The binder covers a patch of loops, strands and helix on the DUF192 domain-containing protein from Halobiforma, where acidic side chains sit alongside aromatic rings and a few arginines. All structures here are computed, and every outcome comes from comparing predicted interfaces, with nothing measured.

The target sequence: MRRRLVLASTGSIVLTSLSGCLSSVRGFFRDDEIDGHESGEIEVVVEGESIDFTADRFQAENAEDSSVYFHFHEGHEPWFMERKRVTFAEAIDLLPHFAYENADGNHVVTFDGTTYDERDGGTTIRFEINGEAVDPTERKLYDGDELFLEIATED

The starting design, an 81-residue minibinder with three helices: SEEEEDIDNFYEIMAEIGKAFKLVRFDTEDSRRRAGNLLDELAEEAELIENPGRKQKLQQRIAKARRKLAEAEAAARRRAQ

In silico complex, binder last:
Amino acid sequence: MRRRLVLASTGSIVLTSLSGCLSSVRGFFRDDEIDGHESGEIEVVVEGESIDFTADRFQAENAEDSSVYFHFHEGHEPWFMERKRVTFAEAIDLLPHFAYENADGNHVVTFDGTTYDERDGGTTIRFEINGEAVDPTERKLYDGDELFLEIATED
Amino acid sequence: SEEEEDIDNFYEIMAEIGKAFKLVRFDTEDSRRRAGNLLDELAEEAELIENPGRKQKLQQRIAKARRKLAEAEAAARRRAQ
């Protein structure tokens, strides 16, 4: 389960105390909630190849591993974020055919069954939003954000 | 509210089922094992969904993912022969 049980194990057992602090809990959850949808641009380059997200295999209508939280829809190039604001890392982990993990502060991205680990010599994984390097595990996405992920390996 | 929480849980489980599908597709020994463990956890979580329609949809998708996993496991055994 998406760590809701971790939150809820503190929140299930602690639910009474969270209820007792409604304004702070409510404010916290409301900051993560999206009341419509937001959208923006993305480019992912894997070993010099730009990924075509308009391809059927990435589109919500065709991909069983697509999520309402972050997805592509009806052949359009923009990403769409709905219901919950996600970080860049979470967004990559929600994409069809992609997975993201952070291993002791190092980026690990799997694409089409190939795992790219920043700890491996010659592997570079770069996350930028709007042209600026970011920590993808902390940077939340907002409407209009231009996302860039580059995975490069050296021969 | 209780209904809002049920809907939120539904979408969270749906996203995790999607992750299970991609782990099956990645099709390594490790990813197949992780998919199986995840689907077992999700089946338990799906039982906690209160709305019958949402629960049934989750259970149907989990069952589909389990069938795909079984097919991948069988194919992997054949490759090992």
């Amino acid at each position: 389960m998406r760590r809701r049980l971790v939150l809820a194990s503190t929140g299930s057992i602690v639910l009474t105390s969270l209820s007792g602090c409604l304004s702070s809990v409510r404010g916290f959850f409301r900051d993560d909630e999206i009341d419509g949808h937001e959208s923006g641009e993305i480019e992912v380059v894997v070993e010099g190849e730009s990924i075509d997200f308009t391809a059927d295999r990435f589109q919500a209508e065709n991909a069983e591993d697509s999520s309402v939280y972050f997805h592509f829809h009806e052949g359009h190039e923009p990403w769409f974020m709905e219901r919950k604001r996600v970080t860049f890392a979470e967004a990559i982990d929600l994409l069809p055919h992609f997975a993201y993990e952070n291993a002791d502060g190092n980026h690990v991205v799997t694409f089409d069954g190939t795992t790219y680990d920043e700890r491996d010599g010659g592997t570079t994984i770069r996350f930028e939003i709007n042209g600026e390097a970011v920590d993808p595990t902390e940077r939340k996405l907002y409407d209009g954000d231009e996302l860039f992920l580059e995975i490069a390996t050296e021969d | 509210s209780e209904e809002e929480e049920d809907i939120d849980n539904f979408y969270e489980i749906m996203a995790e089922i999607g992750k299970a599908f991609k782990l099956v597709r990645f099709d390594t020994e490790d990813s197949r094992r992780r998919a199986g463990n995840l689907l077992d956890e999700l089946a338990e979580e799906a039982e906690l969904i209160e709305n019958p329609g949402r629960k049934q949809k989750l259970q149907q998708r989990i069952a589909k993912a389990r069938r795909k996993l079984a097919e991948a496991e069988a194919a992997a055994r054949r490759r090992a022969q």

Helix 1 of the binder supplies most of the starting contacts. Mutations are always in the binder, and they lie in helix 1 unless I say otherwise.

Step 1 is Y11R+K22W. Y11 rests against target V68, Y69 and R83, while K22 hydrogen-bonds to the backbone of target D93, L95 and F98. With both in place, predicted binding is far worse. No reliable pose emerges. Tryptophan cannot reproduce lysine's hydrogen bonds, and R11 might repel target R83, so either could be responsible.

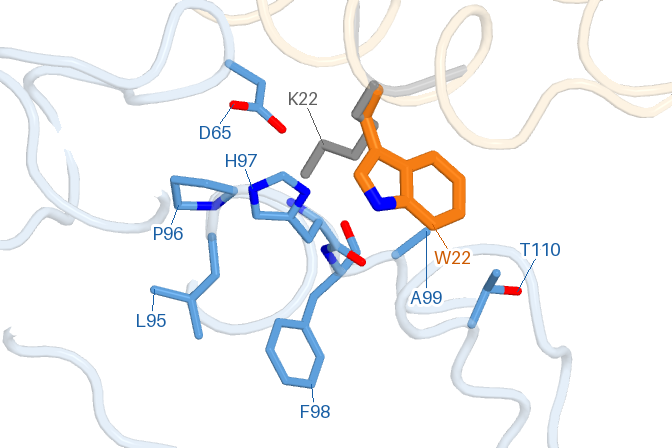
K22W overlaid on the earlier pose, with the old side chain gray, the new one orange, and target residues including D65, L95 and F98 blue. Here and below, any dashes link polar atoms that lie close in one sampled model; only those that persist from model to model count as bonds in the text.

Step 2, R25E, reverses a charge that pairs with target D65, on a side chain also hydrogen-bonded to target H97. Given this mutation, the model expects greatly diminished binding. The binder has no convincing placement, perhaps because this version of the interface depends on that salt bridge.

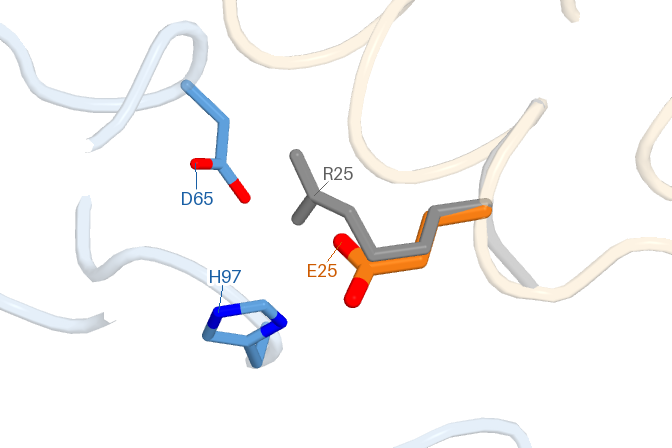
R25E overlaid on the earlier pose, beside target D65 and H97.

Step 3, F21N, replaces a ring lying against target E64. Predicted binding worsens sharply. N21 finds no stable partner, the pose shifts, and binder R25 and F26 lose target H97. The ring probably helps seat this stretch of helix.

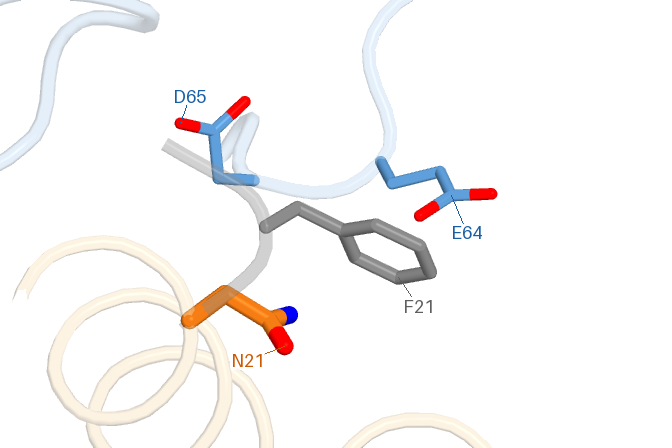
F21N with target E64 and D65.

Step 4, A15S, adds a hydroxyl to a small residue touching target Y69. If it is made, the binder is expected to bind better. S15 keeps that contact and hydrogen-bonds to target S67, while the shifted pose pairs binder E16 and E41 with target R26. Serine seems to add a polar bond without crowding the ring. A15S is carried forward in the best design so far.

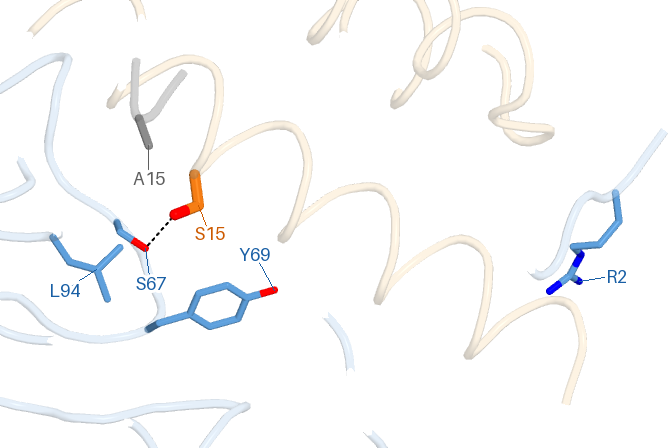
A15S with target S67, Y69 and L94.

Step 5 is E3W+Y11V. E3 has no steady partner, and Y11 now touches target V68 and R83. With these in place, modelled binding is worse. W3 stays unengaged, and V11 still reaches target V68, Y69 and R83, but helix 2 loses contacts with target R26. The shorter side chain may force the binder to resettle.

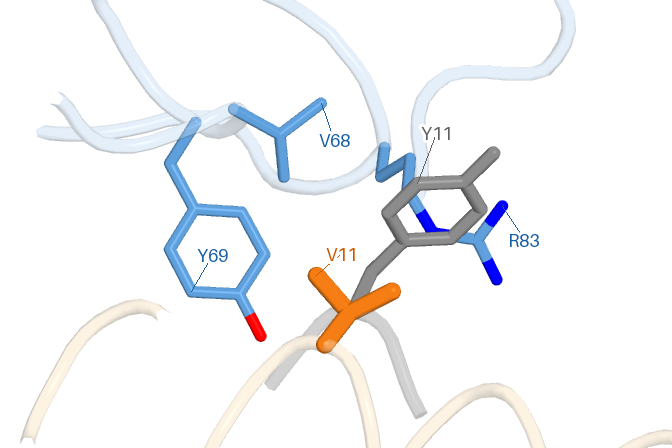
Y11V with target V68, Y69 and R83.

Step 6 is F26P+L48Q. F26 lies on target A99 and T110, while L48 in helix 2 makes no lasting target contact. The model expects much weaker binding and cannot place the binder with confidence. Proline removes the ring and may distort the helix, though glutamine could also disturb the binder's own packing.

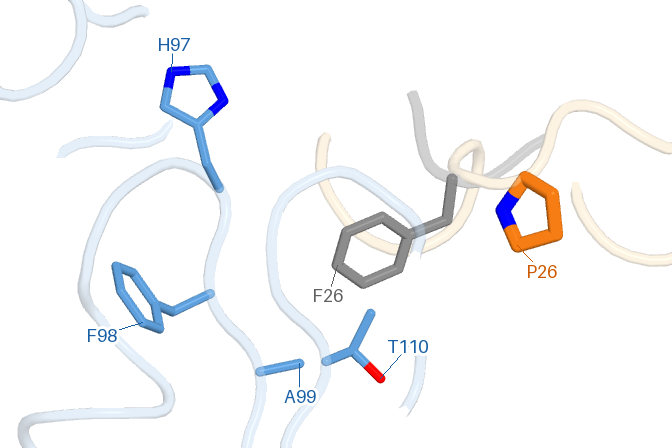
F26P with target H97, F98, A99 and T110.

Step 7 is E5K+E45D. E5 has no regular partner, while E45 in helix 2 forms a salt bridge with target R26. Predicted binding roughly holds. K5 meets target T10, D45 grazes target R3, and the bridges to target R26 disappear, suggesting that they are dispensable or compensated for. Neither mutation is kept.

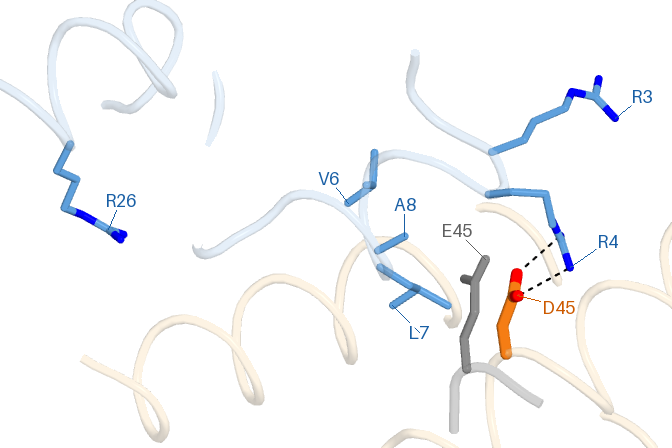
E45D with target R3, R4 and R26.

Step 8, Y11D+E41W, replaces the ring against target V68 and R83 and a helix 2 acid paired with target R26. If both are made, the binder is predicted to bind far worse. D11 pairs with target R83 and W41 touches target C21 and L22, but binder D8 loses its bridge to target R83, and contacts with target R26 go. The new charge pair may be a poor substitute for aromatic packing, although its effect is not isolated.

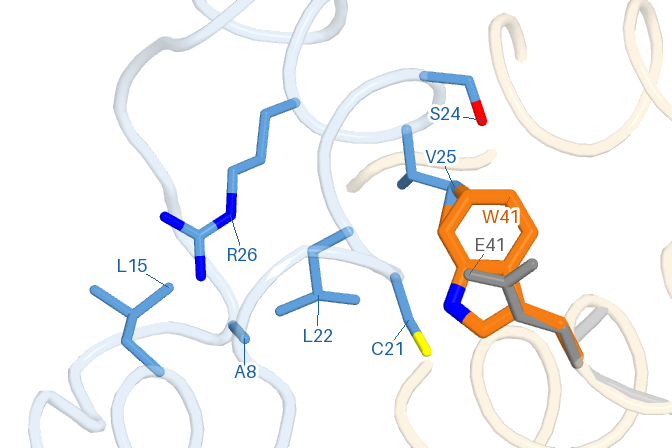
E41W with target C21, L22 and R26.

Step 9 is F10Y+E16D. F10 has no steady target contact, and E16 pairs with target R26. With these in place, computed binding is better. Y10 remains unengaged, while D16 bridges both target R2 and R26, and binder F26 regains target G113. The shorter acid may suit those arginines, or Y10 may act indirectly. Both mutations join A15S.

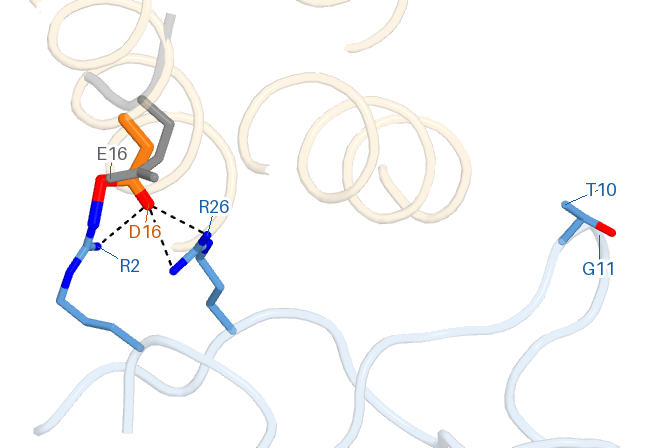
E16D with target R2 and R26.

Step 10 tries R25E in this new background, where R25 still contacts target D65 and H97. The model expects essentially unaltered binding. E25 keeps the hydrogen bond and packing with target H97, despite sitting near the like charges of target D65 and D112. The mutations gained since step 2 may make the salt bridge less necessary. The best design so far retains R25.

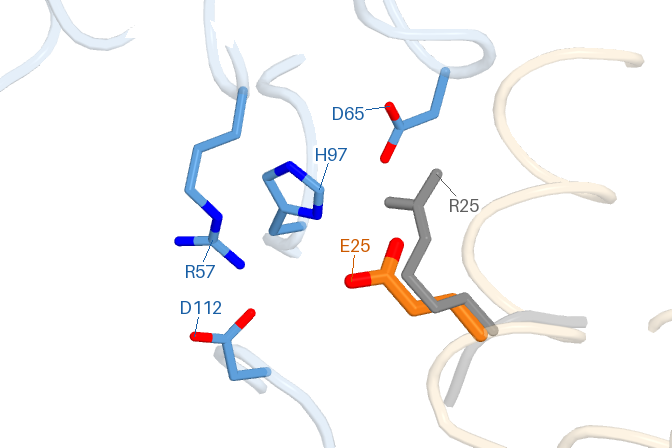
R25E with target R57, D65, H97 and D112.

Step 11 is S15K+F26L. S15 contacts target S67 and Y69, and F26 covers target H97, F98, A99, T110 and G113. Predicted binding falls steeply. Neither replacement holds a target contact in the shifted pose. Lysine may be too long for the serine's site, and leucine may lack the breadth of the ring.

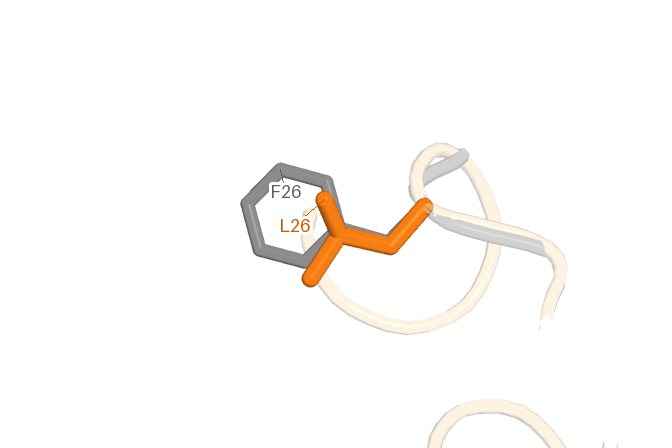
F26L with the old binder overlaid on the new pose and no target residue close enough to draw.

Step 12 is D8Y+R25E+Q60E. D8 touches target F28 and pairs with target R30 and R83, R25 contacts target D65 and H97, and Q60 in helix 3 has no stable partner. With all three made, the binder is expected to bind better. Y8 only brushes target Y69 and K84, E25 holds target H97, and E60 stays free. Binder R61 gains a salt bridge to target E64, which may help, but the contacts do not single out a responsible mutation. All three are carried forward.

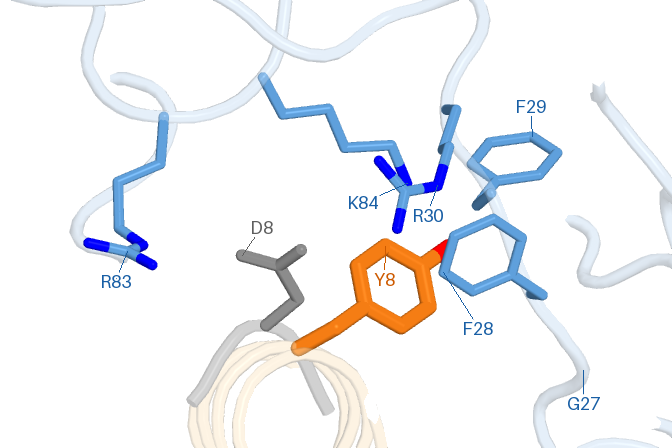
D8Y with target F28, R30, R83 and K84.

Step 13 is Y11H+D16S+R61Q. Y11 sits against target V68, Y69 and R83, D16 now pairs with target R3, and R61 in helix 3 grips target E64. With this trio in place, predicted binding is far worse. There is no trustworthy pose to inspect, but shrinking the ring while removing two charged partners plausibly weakens several anchors at once.

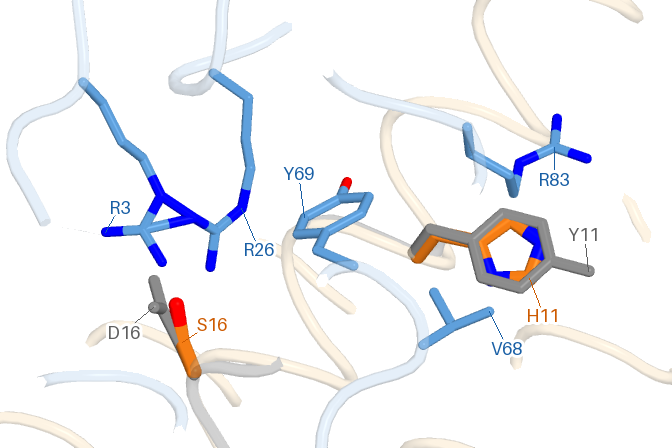
Y11H+D16S overlaid on the earlier pose, with target R3, V68, Y69 and R83.

Step 14 is N9F+K22R+E25R. N9 has no steady partner, K22 bonds to the backbone of target D93, L95 and F98, and E25 contacts target H97. Given these mutations, the model expects greatly diminished binding. Yet R22 adds backbone bonds to target D65 and L94, R25 recovers its bridge to target D65, and F9 stays unengaged. The contacts do not explain the loss, though the bulkier arginine might fit the lysine's site poorly.

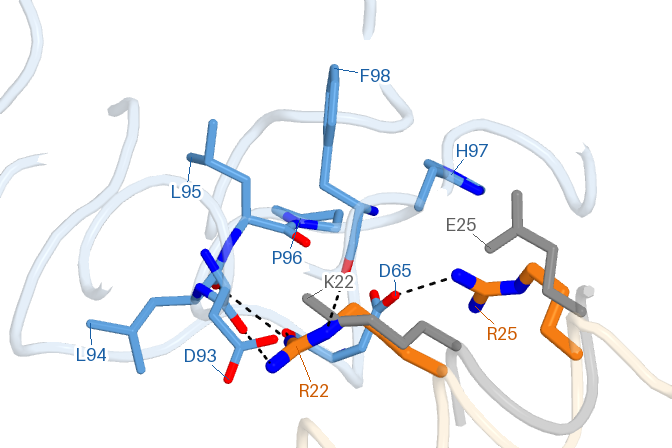
K22R+E25R with target D65, D93, L95, H97 and F98.

Step 15 is E12M. E12 lies against target Y69, hydrogen-bonds to it through both backbone and side chain, and pairs with target K84. Computed binding worsens greatly. M12 retains only the backbone bond, so the carboxylate probably supplies something a nonpolar chain of similar length cannot.

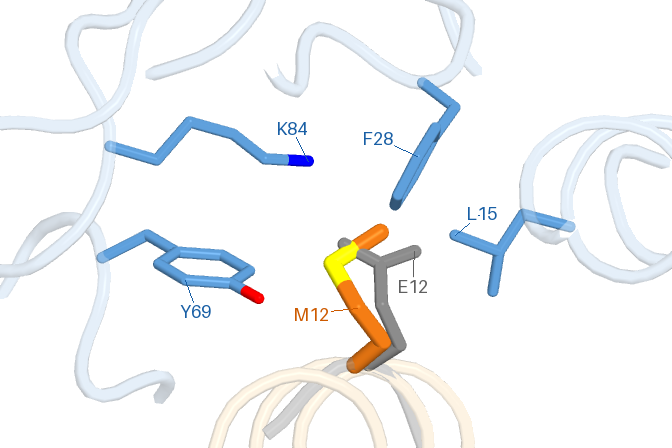
E12M with the old binder overlaid on the new pose, near target Y69 and K84.

Step 16 is E5R+E12A+E45F. E12 engages target Y69 and K84, while E5 and helix 2's E45 currently lack partners. If these are made, the binder is predicted to bind far worse. A12 keeps just the backbone bond, R5 finds nothing, and F45 skims target L15, T16 and S17. Given step 15, losing the glutamate at position 12 is the likeliest cause.

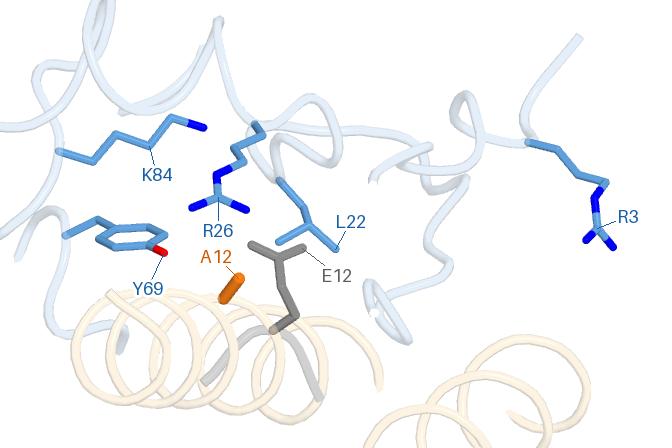
E12A with target Y69 and K84.

Step 17 is E25Y+E60K+R61Y. E25 contacts target H97, and in helix 3, E60 is free while R61 holds target E64. With these in place, modelled binding is worse. Y25 trades target H97 for a hydrogen bond to target E64, K60 and Y61 make no lasting contacts, and binder K64 stops packing against target E64. Giving up either the histidine contact or the arginine's bridge could account for it.

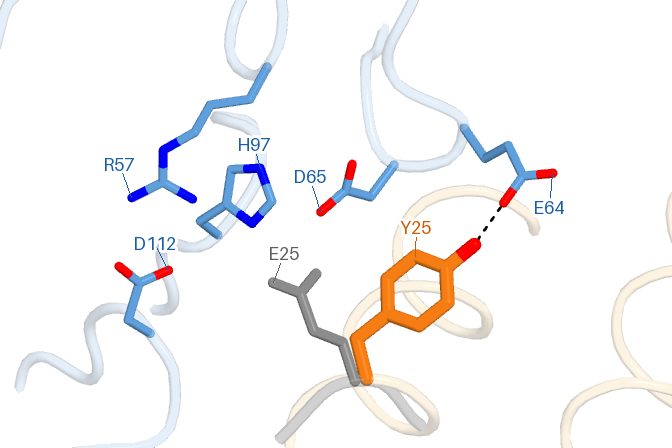
E25Y with target E64, D65 and H97.

Step 18 is I7V+I13A. I7 only grazes target R83, and I13 has no steady target contact. The model expects about the same binding. V7 keeps that glancing touch and A13 stays unengaged, so bulk here seems to matter little. Neither mutation is kept.

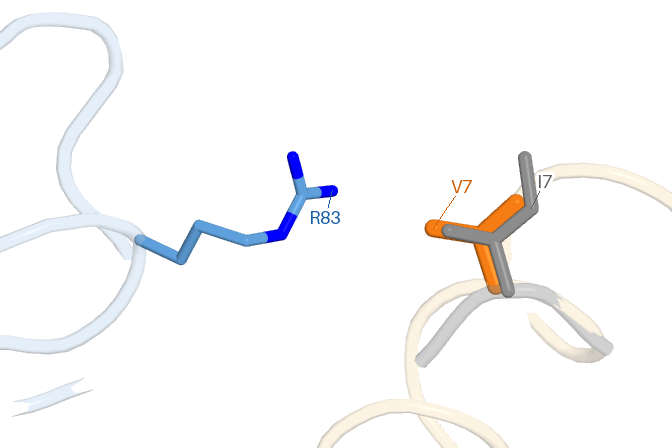
I7V with target R83.

Step 19 is E2D+F21L+R34K. E2 is free, F21 leans on target E64, and R34 in helix 2 pairs with target E101. Predicted binding drops sharply. D2 stays free and L21 still touches target E64, but K34 loses its bridge. Binder K68 also replaces R61 in pairing with target E64. Lysine's shorter reach or the missing ring may be responsible, conservative as both swaps look.

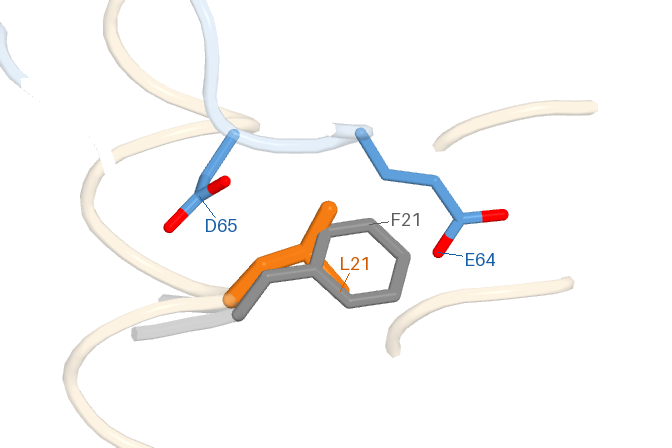
F21L with target E64 and D65.

The overall best is the design from step 12, carrying D8Y+F10Y+A15S+E16D+R25E+Q60E. It has a confidently modelled interface and is predicted to bind far better than the start.

Its sequence: SEEEEDIYNYYEIMSDIGKAFKLVEFDTEDSRRRAGNLLDELAEEAELIENPGRKQKLQERIAKARRKLAEAEAAARRRAQ

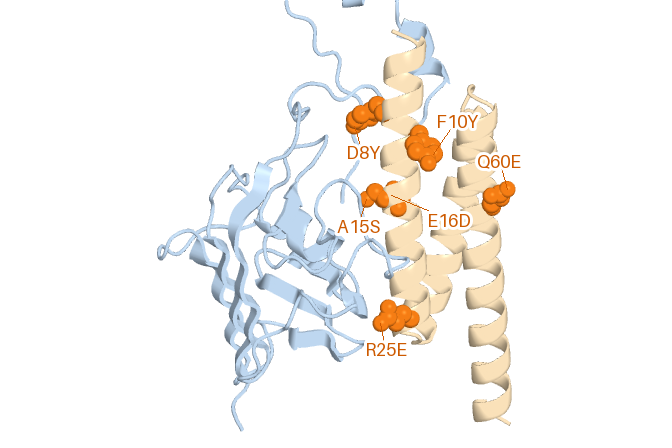
The whole final complex, with the target pale blue, the binder pale orange, and side chains that differ from the start as orange spheres.

For this target, the predictions favor a helix anchored in two regions. Around target Y69, they favor tyrosine at binder position 11, glutamate at 12 reaching target K84, and a small serine at 15 bonding to target S67, the only gain traced to a single mutation. Aspartate at 16 suits the target's N-terminal arginines, though its partner varies. Farther along, they favor phenylalanine at 21 against target E64, lysine at 22 bonding to the target backbone, and phenylalanine at 26 across target H97, F98 and A99. Position 25 accepts arginine or glutamate in the improved background, both contacting target H97.

Basic binder residues complete the interface: K19 with target D93, R34 with target E101, and R61 and K64 with target E64, although none is tested alone. The predictions argue against removing the acid at 12 or the ring at 21 and, less directly, against replacing the rings at 11 and 26 or enlarging the side chains at 15 and 22, even when the substitute seems similar or makes more contacts.